# Substitutions in a minibinder against a putative GNAT family N-acyltransferase

The target is a putative GNAT family N-acyltransferase from Permianibacter, possibly a single domain of it.

Target sequence: MNGRFRVLRVDWQDMGAVLALVREKVFVYEMRNSPDLELDGQDPACFHVLAVAENGEAIGTGRMDKSGVIGHIAVLMPWRQLGVGSALLEELIAIARDKQLPHVKLHAPLDAKAFYEEHDFHAAGAVYMDAGEPFVTMRLQLPTTPLINRLNIVY

Starting binder: DEEEEEEEEEREIAKVLVKALLNIAEEIMKEKKIISKEEFRKMRKIIMKFAKKSGSEEIIKKAINVLVRLRQNVKQ

Folding the sequences together gives this model.
């Protein structure tokens, strides 16, 4: 079954070359500039997730900065619509919950809005144009964990 | 127990990551790309880090073999 994969949390220091290669492959497949996938110097300070197929092929990436801005989600074309993007997004949200961030946000191409709405993101503001393409900011509020539960109090 | 399960998961993660790194090295060799000495040293360090963490002698031997072959692509 060629649809099996794992999503792993990785450090840029260790896996940056693999992450960058996946972004480049997606860039080539789409045959256009994708500002969200460009190297902007922020990667060493971010959280990263990597999707890897059973055969060791790196097939997807995702990034989140320490304030909860998600971006750089890239999935190789043969692996799209097989749940890879959702799994990457869910792992980034899990990192955000572990870090107790109050929300996460991203800047979605308008044609990806429905995908993020399926993951409980909501539009936050008006549609805007960036480099001739329509975008919308999307947010997901994250509930805080009560302090008692975090201390694992045992009676 | 939980500690043993965590160590085993860490080994499985290392196996996945080293396989991804070895695939990059194989692509470099297949495409006959030339890499710098610094790039090779960085790749060797990271590949061996995860190969050793995998706890697999088979993976360590494969990693060494790939690195010996990859050295042919290093700019002199």
């Amino acid at each position: 079954m060629n649809g099996r994969f794992r999503v792993l949390r990785v450090d840029w220091q260790d896996m940056g070359a693999v992450l960058a290669l996946v972004r480049e492959k997606v860039f080539v497949y789409e045959m256009r500039n994708s500002p969200d996938l460009e190297l902007d110097g922020q990667d060493p300070a971010c959280f990263h997730v990597l999707a890897v197929a059973e055969n060791g092929e790196a097939i997807g990436t995702g990034r989140m900065d320490k304030s909860g801005v998600i971006g750089h989600i890239a999935v190789l074309m043969p692996w799209r619509q097989l749940g890879v993007g959702s799994a990457l997004l869910e792992e980034l949200i899990a990192i955000a919950r572990d870090k107790q961030l109050p929300h996460v946000k991203l800047h979605a191409p308008l044609d990806a809005k429905a995908f993020y709405e399926e993951h409980d993101f909501h539009a936050a503001g008006a549609v805007y144009m960036d480099a001739g393409e329509p975008f919308v900011t999307m947010r997901l509020q994250l509930p805080t964990t009560p302090l008692i539960n975090r201390l694992n109090i045992v009676y | 127990d939980e500690e043993e399960e965590e160590e085993e998961e860490e080994r499985e993660i290392a196996k996945v990551l080293v396989k991804a790194l070895l695939n990059i090295a194989e692509e470099i060799m297949k495409e006959k790309k030339i890499i710098s000495k610094e790039e090779f040293r960085k790749m060797r360090k990271i590949i061996m880090k995860f190969a050793k963490k995998s706890g697999s002698e088979e993976i360590i031997k494969k990693a060494i073999n790939v690195l010996v072959r990859l050295r042919q692509n290093v700019k002199q």

All structures and effects on binding described here come from computational prediction, not from experiment.

## Mutant 1: Glu27Asp

Glu27, in the binder's first helix, forms a salt bridge with target Lys25. With aspartate in its place, the mutant ranks far lower than the starting design, which remains the parent. Asp27 loses the bridge and only grazes target Leu21. The charge is the same, but a side chain one carbon shorter probably cannot reach the lysine.

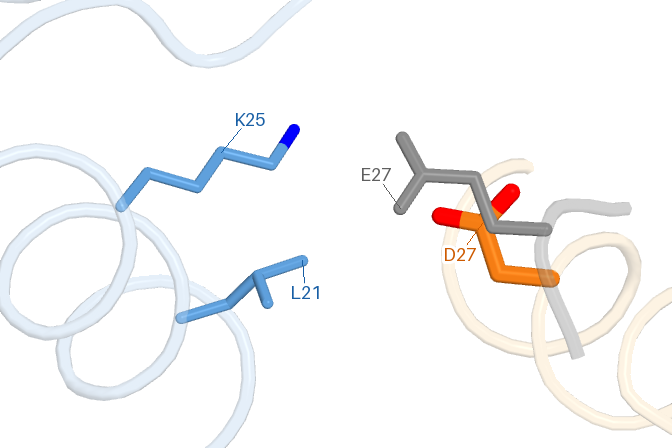
Glu27Asp near target Leu21 and Lys25, with the old side chain in gray, the new one in orange and target residues in blue. In every panel, a dashed line is a polar contact in that particular model; a bond that most other predictions lack is treated as absent in the text.

## Mutant 2: Lys49Glu

This substitution reverses the charge of Lys49, which pairs with target Asp14 from the binder's second helix. Predicted binding is reduced. Glu49 places one carboxylate close to another, likely turning an attraction into a repulsion.

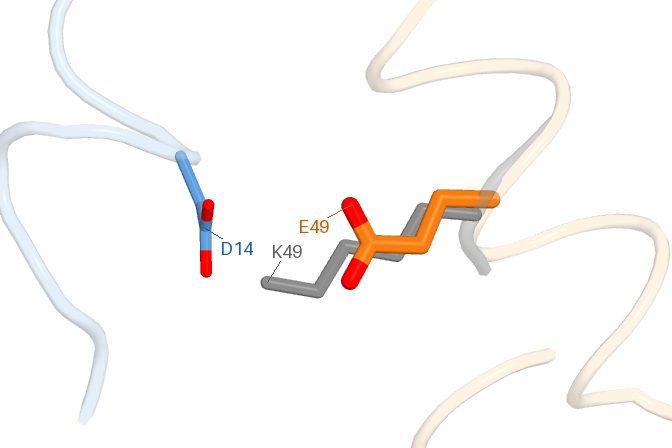
Lys49Glu beside target Asp14.

## Mutant 3: Ile13Trp, Val16Met and Phe50Ile

In the binder's first helix, Ile13 rests against target Leu8, and Val16 against target Leu8 and Val52. Phe50, in the second helix, lies over target Asp14.

The mutant scores far below the parent. Trp13 keeps its contact, Met16 trades target Leu8 for Arg6, and Ile50 only brushes target Asp14 and Met15. Binder Lys19 gains a contact with target Gly56. Looser packing at position 50 may contribute, but the three effects cannot be separated.

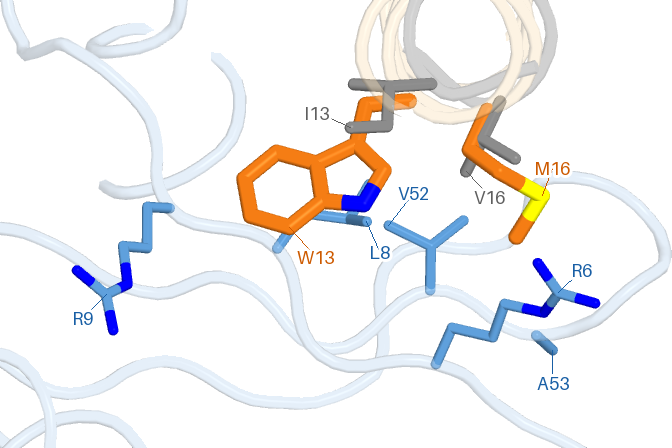
Val16Met and Ile13Trp among target Arg6, Leu8 and Val52.

## Mutant 4: Ile13Leu, Leu21Met and Ile46Arg

Binder Ile13 touches target Leu8, binder Leu21 touches target Met15, and binder Ile46 sits against target Asp14. Replacing all three gives a mutant that ranks far lower. No reliable bound arrangement emerges, so there are no contacts to explain the drop, although arginine might have seemed a natural partner for the aspartate.

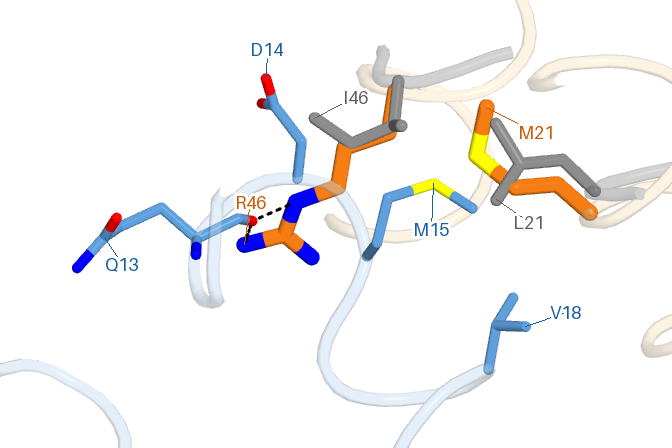
Leu21Met and Ile46Arg near target Asp14, Met15 and Val18.

## Mutant 5: Phe50Leu

Here the only change is at binder Phe50, whose ring covers target Asp14. Predicted binding is greatly reduced. Leu50 leaves the aspartate and makes just a glancing contact with target Met15. Being hydrophobic is apparently not enough: the site seems to need the reach and broad face of a ring.

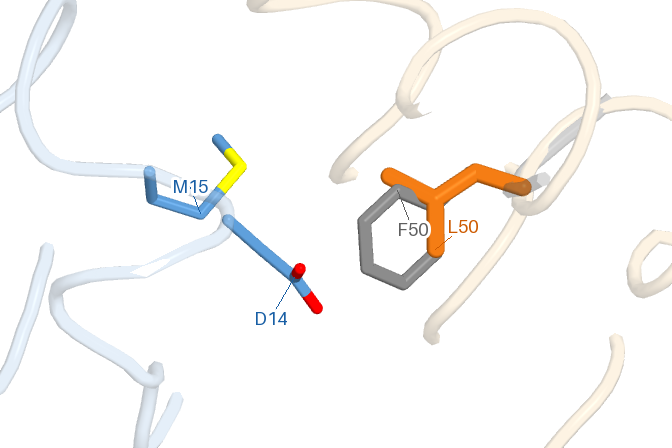
Phe50Leu beside target Asp14 and Met15.

## Mutant 6: Glu9Arg, Val16Ala and Ile24Pro

Along the binder's first helix, Glu9 pairs with target Arg6, Val16 meets target Leu8 and Val52, and Ile24 meets target Val18 and Leu21.

This mutant scores far below the parent, and its position on the target is uncertain. Each substitution is a plausible cause. Arginine would face a like charge, alanine offers less surface, and proline lacks the backbone NH that a helix needs for hydrogen bonding.

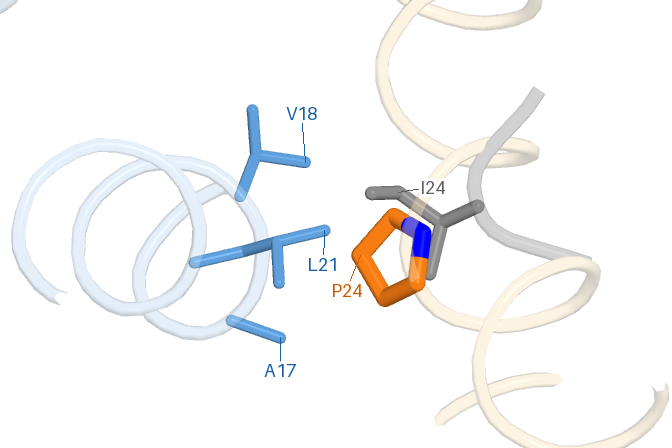
Ile24Pro near target Ala17, Val18 and Leu21.

## Mutant 7: Glu9Asn

Binder Glu9, the salt-bridge partner of target Arg6, becomes a shorter, neutral residue. The mutant ranks lower. Asn9 has no persistent contact with the target, which suggests that the ion pair is useful and that polarity alone cannot replace it.

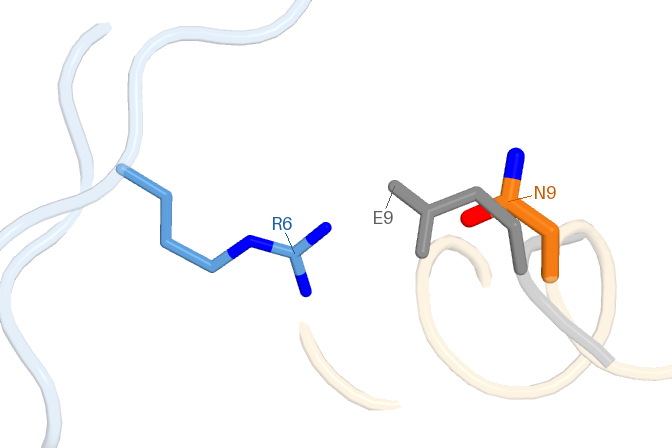
Glu9Asn near target Arg6.

## Mutant 8: Val16Tyr

Binder Val16 lies against Leu8 and Val52, both on strands of the target. With tyrosine there, predicted binding is improved, and this mutant becomes the parent.

Tyr16 keeps both contacts and extends to target Arg6, Ala53 and Glu54. The likely benefit is wider coverage, since a flat ring with a polar tip suits a hydrophobic patch edged by charged residues.

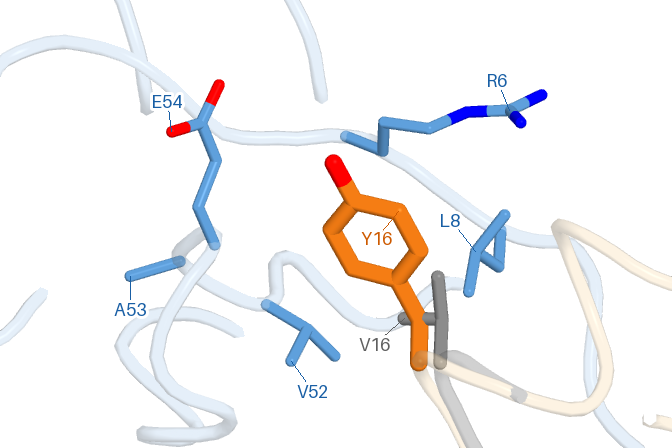
Val16Tyr with target Arg6, Leu8, Val52, Ala53 and Glu54.

## Mutant 9: Glu9Lys, Lys19Glu and Phe50Tyr

In the parent, Glu9 pairs with target Arg6, Lys19 skims target Glu54 and Gly56, and Phe50 covers target Asp14.

The mutant scores below the parent. Lys9 has no lasting target contact, Glu19 only skims target Gly56, and binder Tyr16 loses target Ala53. In exchange, Tyr50 adds a hydrogen bond to its packing against target Asp14, and binder Glu12 pairs with target Arg6. Losing Glu9 may be the cost, as in mutant 7, but the hydrogen bond's own worth is unknown.

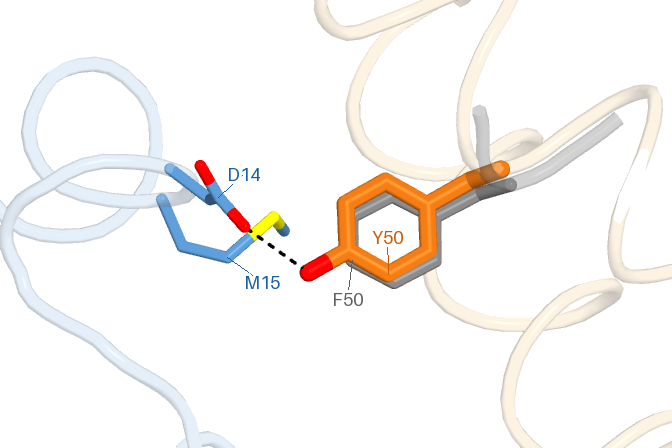
Phe50Tyr beside target Asp14 and Met15.

## Mutant 10: Ile13Tyr, Leu21His and Lys49Glu

Binder Ile13 contacts target Leu8, binder Leu21 nestles against target Met15 and Val18, and binder Lys49 pairs with target Asp14. Predicted binding is sharply reduced, with no dependable model of the complex. Lys49Glu is already unfavorable alone, and a polar histidine between hydrophobic neighbors may add to the damage.

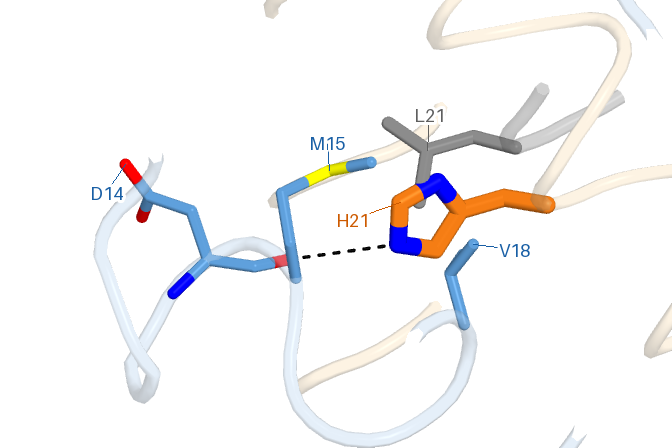
Leu21His near target Asp14, Met15 and Val18.

## Mutant 11: Asp1Asn, Ile13Glu and Tyr16Ile

Asp1, at the binder's N-terminus, has no steady partner on the target. Binder Ile13 touches target Leu8, and Tyr16 spans the patch around target Leu8 and Val52.

The mutant ranks about level with the parent, which is retained. Asn1 stays free, Glu13 still touches target Leu8, and Ile16 holds target Arg6, Leu8 and Val52 while giving up Ala53 and Glu54. Isoleucine may cover enough of the patch, or Glu13 may offset a loss.

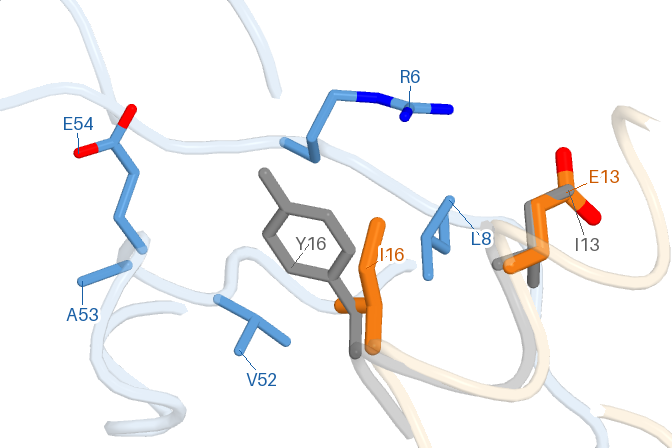
Tyr16Ile and Ile13Glu with target Arg6, Leu8 and Val52.

## Mutant 12: Gln72Gly

Gln72 sits in the binder's third helix and makes no regular contact with the target. Predicted binding is essentially unchanged, and the parent stays. Gly72 makes no contact either. Glycine tends to destabilize helices, but this close to the chain's end it probably matters little to the interface.

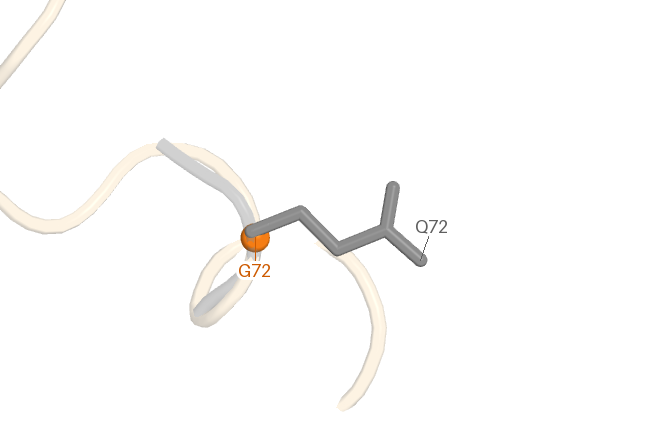
Gln72Gly, with no target residue near enough to be drawn.

## Mutant 13: Tyr16Glu

Glutamate replaces the binder ring that stretches across target Arg6, Leu8, Val52, Ala53 and Glu54. The mutant ranks far lower and cannot be placed on the target with confidence. Although target Arg6 is nearby, a carboxylate is probably a poor cover for leucine and valine, and target Glu54 may repel it.

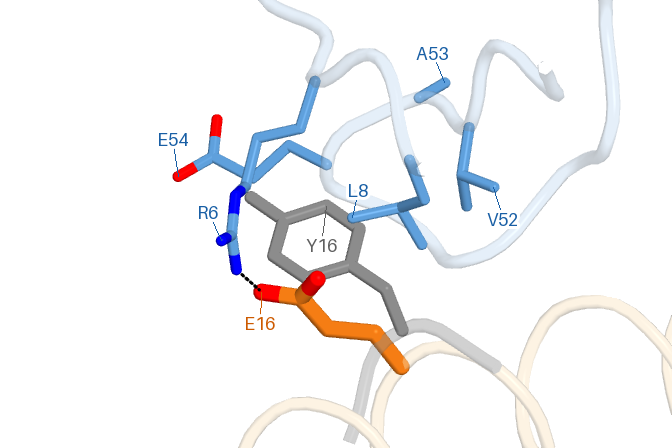
Tyr16Glu near target Arg6, Leu8, Val52 and Glu54.

## Mutant 14: Glu8Lys, Ile13Glu and Ile24Met

All three substitutions lie in the binder's first helix. Glu8 has no stable target contact, Ile13 leans on target Leu8, and Ile24 on target Val18 and Leu21.

The mutant scores above the parent and takes its place. Lys8 remains free. Glu13 keeps the contact with target Leu8 and adds a salt bridge to target Arg6, while Met24 reaches target Ala17 as well as Val18 and Leu21. Binder Asn23 also settles against target Gly56. The new ion pair and methionine's longer, flexible chain are both plausible contributors, but neither is tested alone.

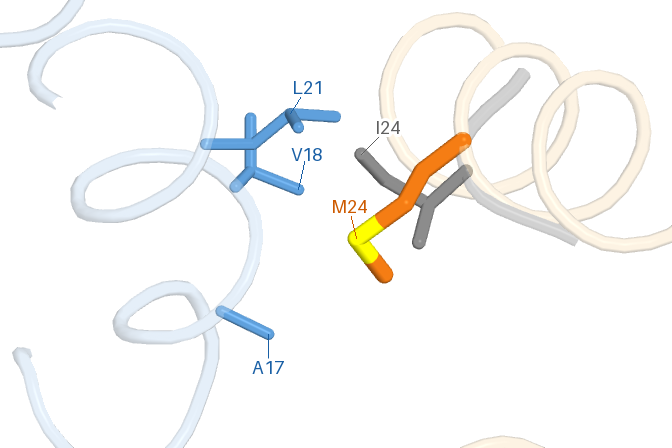
Ile24Met with target Ala17, Val18 and Leu21.

## Mutant 15: Tyr16Ser, Ile47Val and Lys49Arg

Binder Tyr16 covers target Leu8, Val52 and their neighbors, Ile47 in the second helix has no steady target contact, and Lys49 pairs with target Asp14. Predicted binding is much reduced, and the bound geometry is unreliable. A small, polar serine would leave the hydrophobic patch bare, making it the likeliest cause, though the two conservative substitutions cannot be cleared.

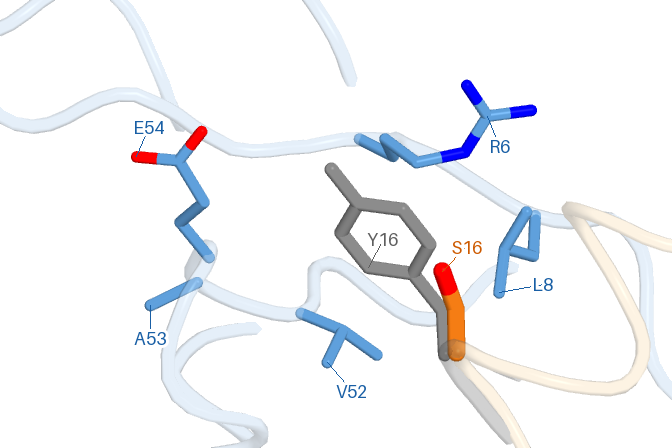
Tyr16Ser near target Arg6, Leu8 and Val52.

## Mutant 16: Glu13Leu, Ala20Val and Lys49Tyr

In the parent, Glu13 engages target Arg6 and Leu8, Ala20 sits against target Val52, and Lys49 pairs with target Asp14. The mutant falls far below the parent, with no trustworthy placement on the target. Neither leucine nor tyrosine can maintain a salt bridge, and a branched valine may crowd the space that alanine fits.

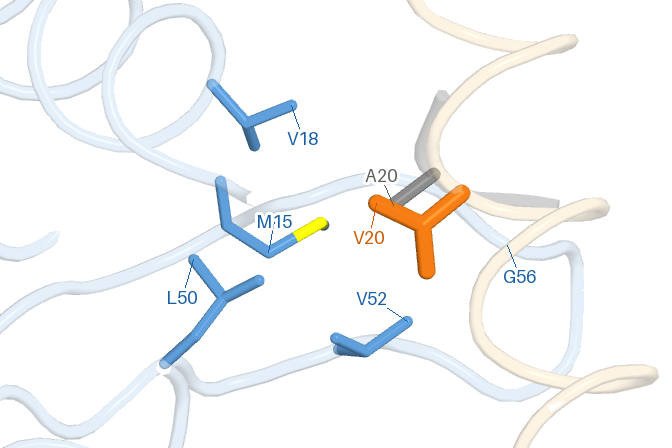
Ala20Val near target Val18, Leu50 and Val52.

## Mutant 17: Glu9Gln, Tyr16Glu and Lys19Thr

Binder Glu9 pairs with target Arg6, Tyr16 lies across the patch around target Leu8 and Val52, and Lys19 lightly touches target Glu54 and Gly56. This combination ranks far lower and yields no convincing complex. Tyr16Glu alone does much the same in mutant 13, so little can be learned about the other two substitutions.

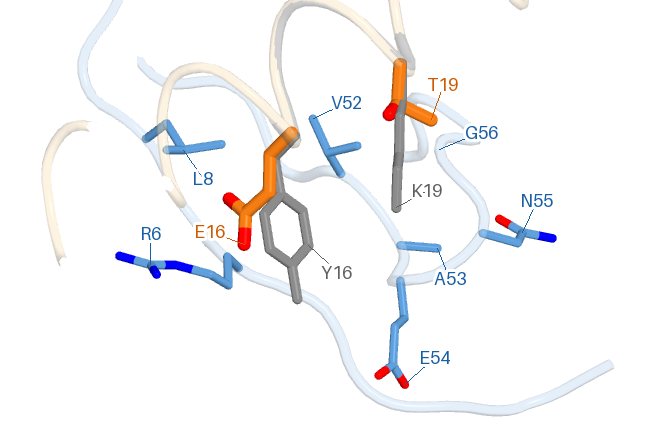
Tyr16Glu and Lys19Thr laid onto the parent's pose, near target Arg6, Val52, Glu54 and Gly56.

## Mutant 18: Tyr16Thr, Arg41Glu and Gly55Lys

Binder Tyr16 contacts target Arg6, Leu8, Val52, Ala53 and Glu54. Arg41, in the binder's second helix, and Gly55, in a binder loop, have no consistent target contacts.

The mutant scores about the same as the parent, which is kept. Glu41 and Lys55 stay free. Thr16 hydrogen-bonds to target Arg6 and still touches target Leu8 and Val52, probably helped by the methyl group that serine lacks. Binder Glu12 gains a backbone hydrogen bond with target Arg6, while Glu13 loses its salt bridge. These gains and losses may roughly cancel.

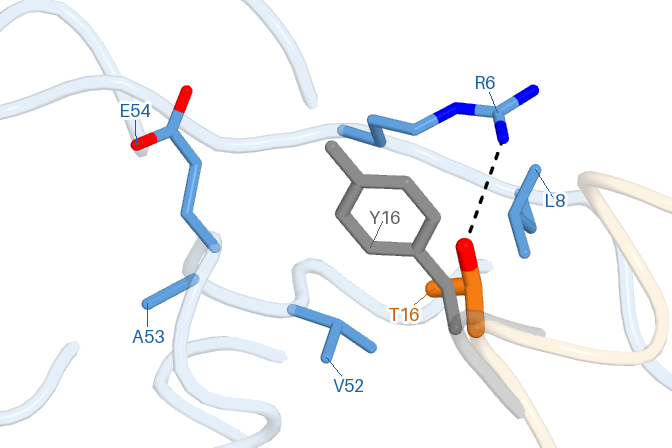
Tyr16Thr with target Arg6, Leu8 and Val52.

## The final design

The best design is mutant 14, carrying Glu8Lys, Ile13Glu, Val16Tyr and Ile24Met. It ranks far higher than the starting binder, and its interface is predicted with confidence.

Final binder: DEEEEEEKEEREEAKYLVKALLNMAEEIMKEKKIISKEEFRKMRKIIMKFAKKSGSEEIIKKAINVLVRLRQNVKQ

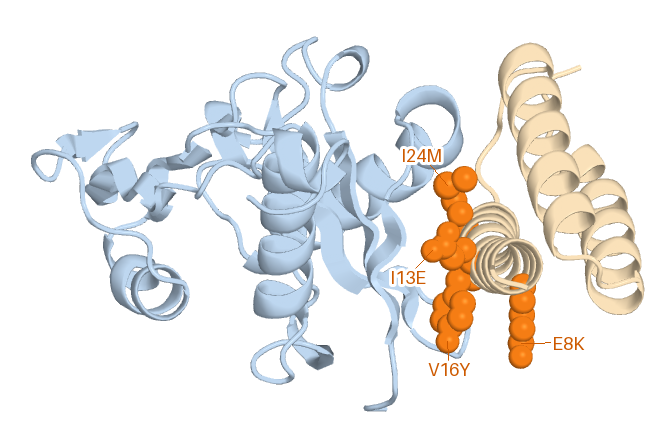
The final complex, with the target in pale blue, the binder in pale orange and side chains that differ from the start as orange spheres.

## What this target wants from a binder

The predictions favor a long helix with a largely hydrophobic face. At binder position 16, they favor a side chain that covers target Leu8 and Val52. Tyrosine improves on valine, while isoleucine and threonine hold level alongside other substitutions. Binder Leu17, Ala20, Leu21 and Met24 continue this face over target Leu8, Val10, Met15, Ala17, Val18, Leu21 and Val52, and binder Asn23 hydrogen-bonds to the backbone of target Gly56.

Around that face, the predictions favor complementary charges with enough reach: binder Glu9, and possibly Glu13, for target Arg6, binder Glu27 for target Lys25, and binder Lys49 for target Asp14. Binder Ile46 and Phe50 also enclose that aspartate, and position 50 appears to need an aromatic ring.

The clearest things to avoid are shortening Glu27, swapping Glu9 for asparagine, putting glutamate at position 16 or 49, and reducing Phe50 to leucine. Serine or alanine at 16, valine at 20, histidine at 21 and proline at 24 also look unfavorable, though each is seen only in combination.